# Mutating a nanobody against the RimM PRC barrel

The nanobody covered a mostly hydrophobic patch of strands and neighbouring loops on the PRC barrel domain of ribosome maturation factor RimM from Prochlorococcus marinus. All structures here were modelled, and the binding outcomes were predicted from them rather than measured.

Target: KDEYHYHDLIGLEARRGPSKALIGYVTDLIKGGNDLLEIELVEGKKVLVPFVKEIVPEIEIKEKWLLINPPPGL

Starting nanobody: EVQLLESGGGEVQPGGSLRLSCAASGFTFSNHAMSWYRQAPGKQREWVSTIFIGGAILYAESVKGRFTISRDNAKNTLYLQMSSLRAEDTAVYYCAKNDGFYFSRDGDDIGYWGQGTLVTVKP

Predicted complex (target, then binder):
Amino acid sequence: KDEYHYHDLIGLEARRGPSKALIGYVTDLIKGGNDLLEIELVEGKKVLVPFVKEIVPEIEIKEKWLLINPPPGL
Amino acid sequence: EVQLLESGGGEVQPGGSLRLSCAASGFTFSNHAMSWYRQAPGKQREWVSTIFIGGAILYAESVKGRFTISRDNAKNTLYLQMSSLRAEDTAVYYCAKNDGFYFSRDGDDIGYWGQGTLVTVKP
Repeated sequence: KDEYHYHDLIGLEARRGPSKALIGYVTDLIKGGNDLLEIELVEGKKVLVPFVKEIVPEIEIKEKWLLINPPPGL
Repeated sequence: EVQLLESGGGEVQPGGSLRLSCAASGFTFSNHAMSWYRQAPGKQREWVSTIFIGGAILYAESVKGRFTISRDNAKNTLYLQMSSLRAEDTAVYYCAKNDGFYFSRDGDDIGYWGQGTLVTVKP
């Protein structure tokens, strides 16, 4: 399965949209029955994002970023 | 237009149980995180629980182990099963639609609030 270790994810750039614009950085992976990523947005606020392929479709560990893809209508 | 209609509130003895429901319409329910908040008389509204798309769940520490949030995407309905109720749980409980795909604990991501349902736990 596509599992990612905590240390692989912390510090990755969170990017959004076709331009892959930087929106923040991953600061934590909250494990549970379903995982959540903690992202510190560039303005300093921390938010939680569901760690599922529908929301995080691309993860580039070597280039140190991941893509956030909001649901339709957002 | 977005509508959130809570039901299931009432009076209950300490230690009792209630199940709250929230019927949602006017948006694609399955695409949104959904939350319960509550407001006791004279206090600020406080977060209770959130269920995310994908199934992740968070609870406020004060209700963890006693309350269970769930959703039925086919019925566009959010639920809160409350058990082991205490006097401090007395409040108006609000169903809330998160506007984004993310969660912020301070509630600034809430786009719509229901009208609320009163839960009274007798002293």

Numbering is sequential along each chain, not an antibody scheme. CDR1 reached target P71, CDR2 lay over target L36 and P50, and CDR3 followed the target strand around L48. Each mutant was made from the baseline, the best design up to that point.

## 1. N31W

N31 in CDR1 rested against target P71. Relative to the baseline, N31W was likely neutral for binding and was not kept. Tryptophan also reached target P72, but binder F103 lost its packing against target L48, so gains and losses may have cancelled.

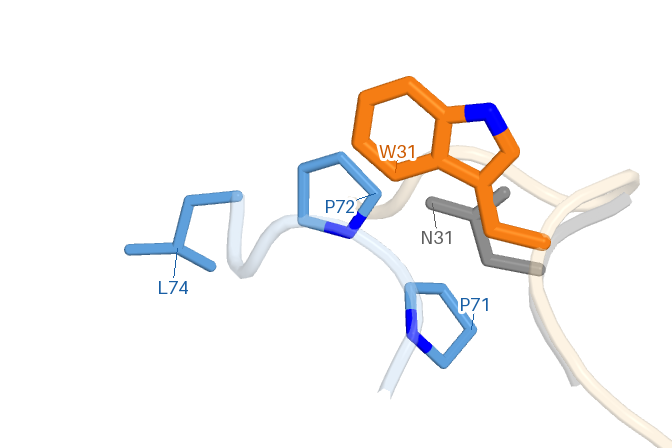
N31W beside target P71, P72 and L74, with the old side chain gray, the new one orange and target residues blue. Dashes in these pictures mark polar contacts in a single prediction; the text counts only contacts that most of the models share.

## 2. Y102W

Y102 in CDR3 lay against target V47. Predicted recognition was slightly better in the Y102W mutant, which became the baseline. Tryptophan touched target L41, V47 and V49. Its larger ring probably suited these aliphatic side chains, offsetting the loss of a hydrogen bond and a salt bridge from binder S104 and D106 to target K45.

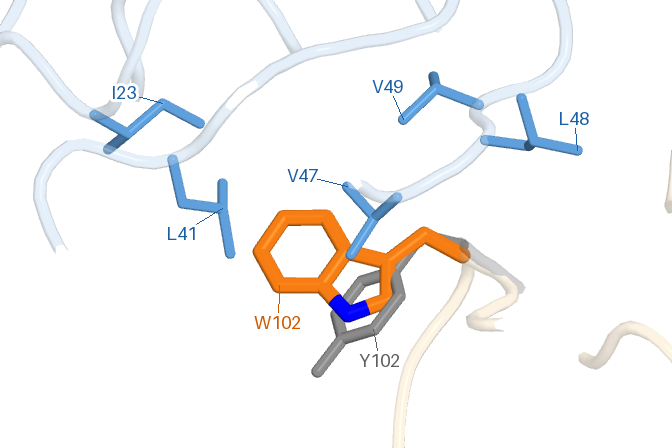
Y102W among target I23, L41, V47, L48 and V49.

## 3. A56L

A56 in CDR2 sat against target N34 and L36. With A56L in place, the modelled nanobody plausibly bound worse, so alanine stayed. The prediction gave no reliable placement, leaving crowding by leucine as only a guess.

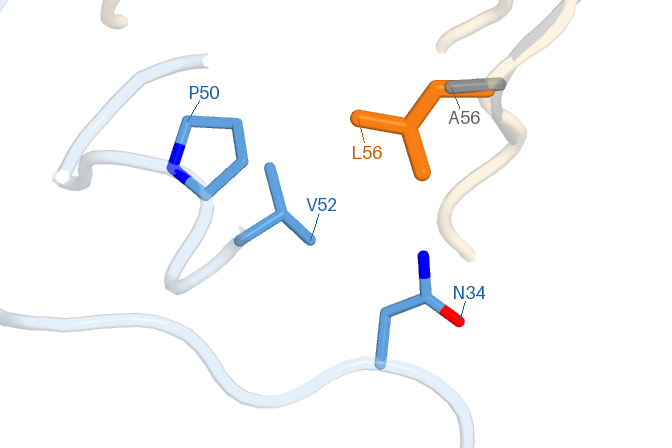
A56L near target N34, P50 and V52, with the old binder laid onto the new pose.

## 4. G54Y

G54 in CDR2 only grazed target N34 and V52. With G54Y, the nanobody was expected to bind more tightly, and the mutation was carried forward. Tyrosine contacted target V52, E54 and I55 with no losses elsewhere, apparently covering loop surface that glycine had left open.

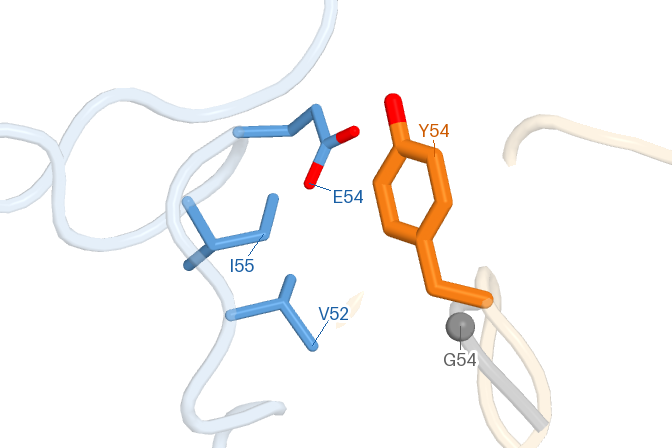
G54Y beside target V52, E54 and I55.

## 5. I53V

I53 in CDR2 leaned on target P71. I53V was predicted to be detrimental relative to the baseline and was dropped. Valine still met that proline, but binder F101, W102 and D108 lost contact with target I55, V49 and K45, respectively. Isoleucine's extra carbon may have helped seat the neighbouring CDR3.

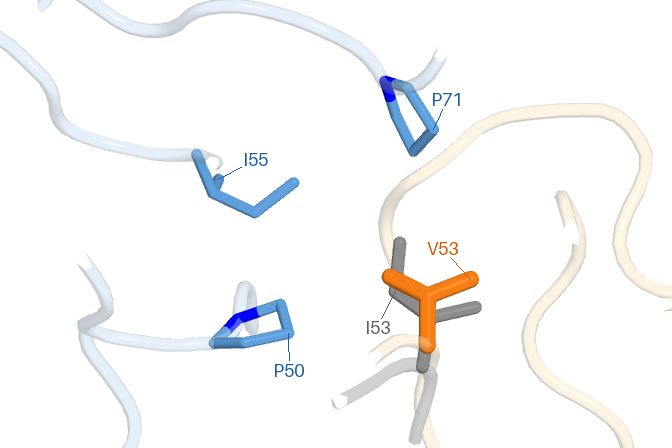
I53V beside target P50, I55 and P71.

## 6. D99W/F103I

In CDR3, D99 brushed target L74, while F103 made a backbone hydrogen bond with target L48. Computed recognition was poorer in the double mutant, and neither mutation was kept.

W99 still hardly reached the target. I103 retained the backbone bond and added packing against target L48, and binder R105 engaged target K46 and L48, but binder D109 lost its salt bridge to target K45. These contacts did not clearly explain the decline, and neither mutation could be blamed alone.

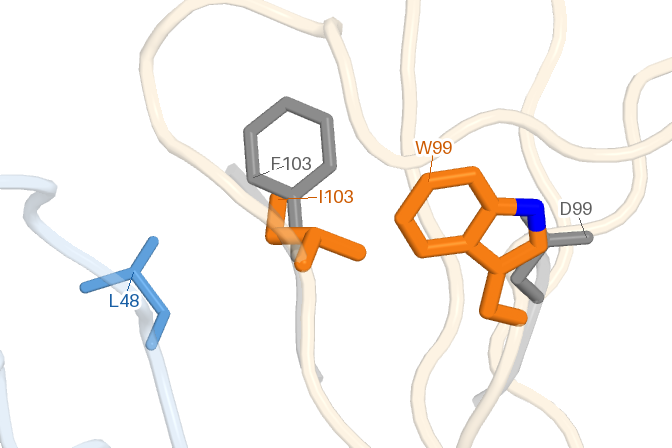
D99W/F103I, with target L48 drawn.

## 7. F101K

F101 in CDR3 nestled among target V49, I55, I68, P70, P71 and L74. With F101K in place, the modelled nanobody plausibly bound about the same, and the baseline stood.

Lysine touched target P70 and R16, bringing two positive charges close together. Meanwhile, binder A33 and I53 gained backbone hydrogen bonds to target G73 and L74, which perhaps compensated for the lost hydrophobic contacts.

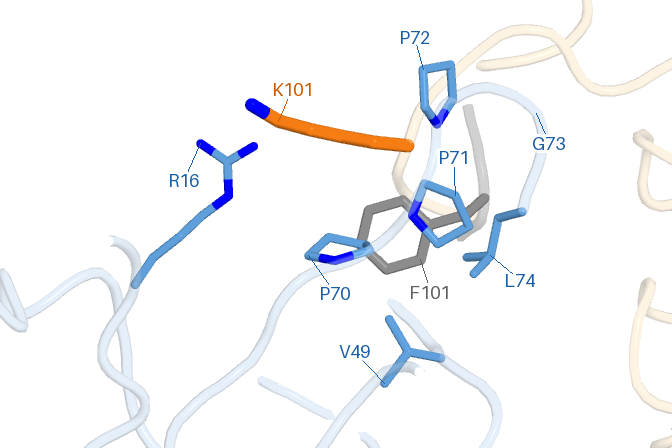
F101K with target R16, V49 and the stretch from P70 to L74.

## 8. A56L

Binder A56 still touched target N34 and L36, now in a baseline containing Y54. With A56L, binding was expected to be less tight, and the mutation was rejected. Leucine met target N34 and P50, but the pose shifted, separating binder F52 from target L36 and L48, and binder Y54 from target V52. The site seemed too cramped for leucine.

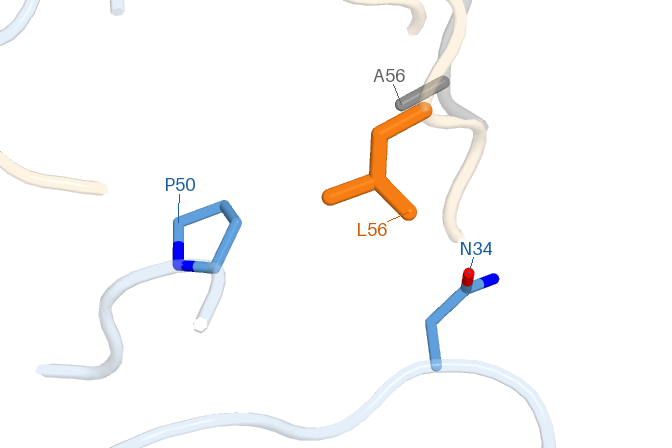
A56L near target N34 and P50, with the old binder superimposed on the new pose.

## 9. L58M

L58 in CDR2 contacted target L36. L58M was likely neutral for predicted binding, so leucine remained. Methionine additionally reached target L48, while binder F101 lost target I55. Either hydrophobic side chain appeared adequate here.

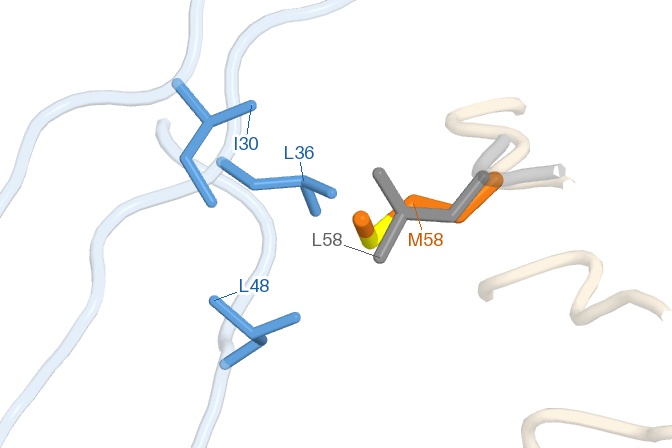
L58M beside target I30, L36 and L48.

## 10. H32Y

H32 in CDR1 made only glancing contact with target L74. Predicted recognition was better in the H32Y mutant, making it the new baseline. Tyrosine settled against that leucine, probably because its larger ring offered more nonpolar surface.

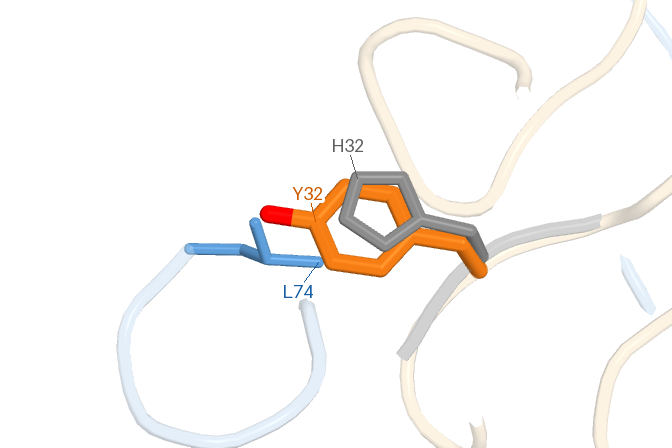
H32Y beside target L74.

## 11. A56P

In the updated baseline, binder A56 remained against target N34 and L36. With A56P in place, the modelled nanobody plausibly bound worse, and proline was discarded. It added contact with target P50, and nearby binder residues gained hydrogen bonds, though binder D109 lost its salt bridge to target K45. Proline's bulk or constrained backbone may have cost more than those additions provided.

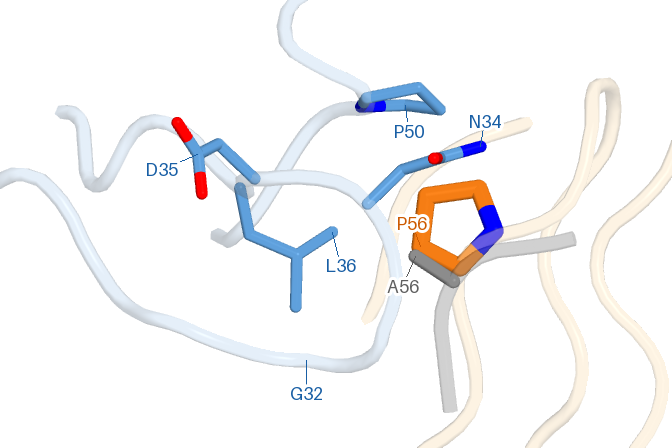
A56P with target G32, N34, D35, L36 and P50.

## 12. G55D

G55 in CDR2 skimmed target N34. With G55D, the nanobody was expected to bind less tightly, so glycine stayed. D55 formed a backbone hydrogen bond to target N34, but binder Y32 traded target L74 for G73, and binder D108 lost its salt bridge to target K45. The loop may have depended on glycine's flexibility.

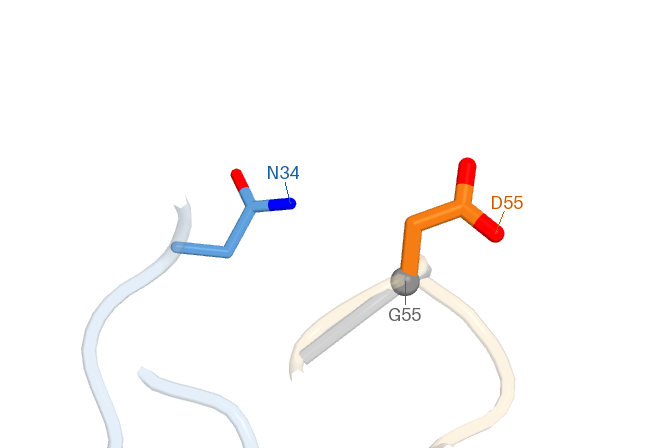
G55D beside target N34.

## 13. G100H/G111D

In CDR3, G100 scarcely reached target L74, and G111 had no consistent target contact. G100H/G111D was predicted to be strongly beneficial relative to the baseline, and both mutations were adopted.

Histidine lay against target L74, while D111 still had no regular partner on the target. Binder F101 gained target P50 but lost I68, binder F103 gained packing against target L48, and binder R105 made a backbone hydrogen bond with target K46. CDR3 may have seated better overall, but the contribution of each mutation was not isolated.

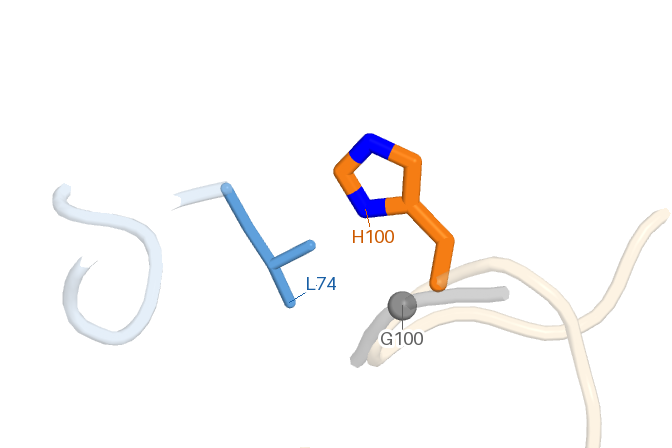
G100H beside target L74.

## 14. A56P

After the CDR3 changes, binder A56 still met target N34 and L36. Computed recognition was poorer in the A56P mutant, and the baseline was retained. Proline again added target P50, but binder Y32 lost target L74 and binder I53 lost target I55. As with leucine, a larger residue here seemed to disturb contacts elsewhere.

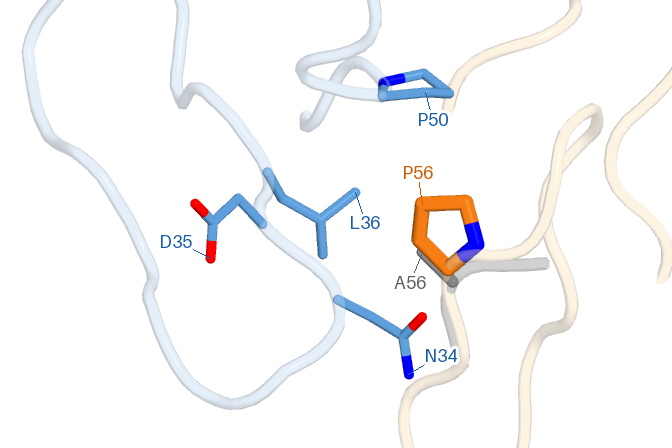
A56P with target N34, D35, L36 and P50.

## What the predictions favored

The best design carried H32Y/G54Y/G100H/Y102W/G111D. It had a confidently modelled interface and was predicted to bind far better than the start.

Final nanobody: EVQLLESGGGEVQPGGSLRLSCAASGFTFSNYAMSWYRQAPGKQREWVSTIFIYGAILYAESVKGRFTISRDNAKNTLYLQMSSLRAEDTAVYYCAKNDHFWFSRDGDDIDYWGQGTLVTVKP

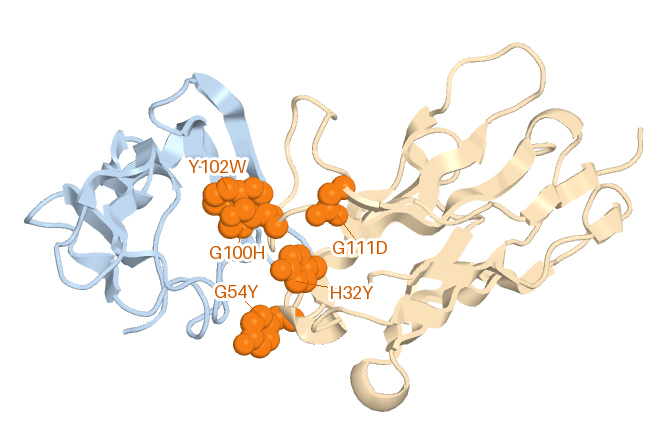
The final complex, with the target pale blue, the binder pale orange and side chains that differ from the start as orange spheres.

The predictions favored aromatic side chains over the target's hydrophobic patches: binder Y32 on target L74, binder Y54 on target V52 and I55, and, more modestly, binder W102 on target L41, V47 and V49. Binder H100 and D111 were supported only as a pair.

Hydrophobic binder residues F52, I53, L58 and F101 carried much of the remaining interface, although methionine at 58 and even lysine at 101 were tolerated. Binder F103 and R105 held the target strand through backbone hydrogen bonds, with R105 also forming a salt bridge to target E38. The starting salt bridges to target K45 did not persist.

On the binder, the predictions argued against leucine or proline at 56, valine at 53, aspartate at 55 and the D99W/F103I combination. They favored keeping G55 and A56 small, even where a replacement offered extra contacts.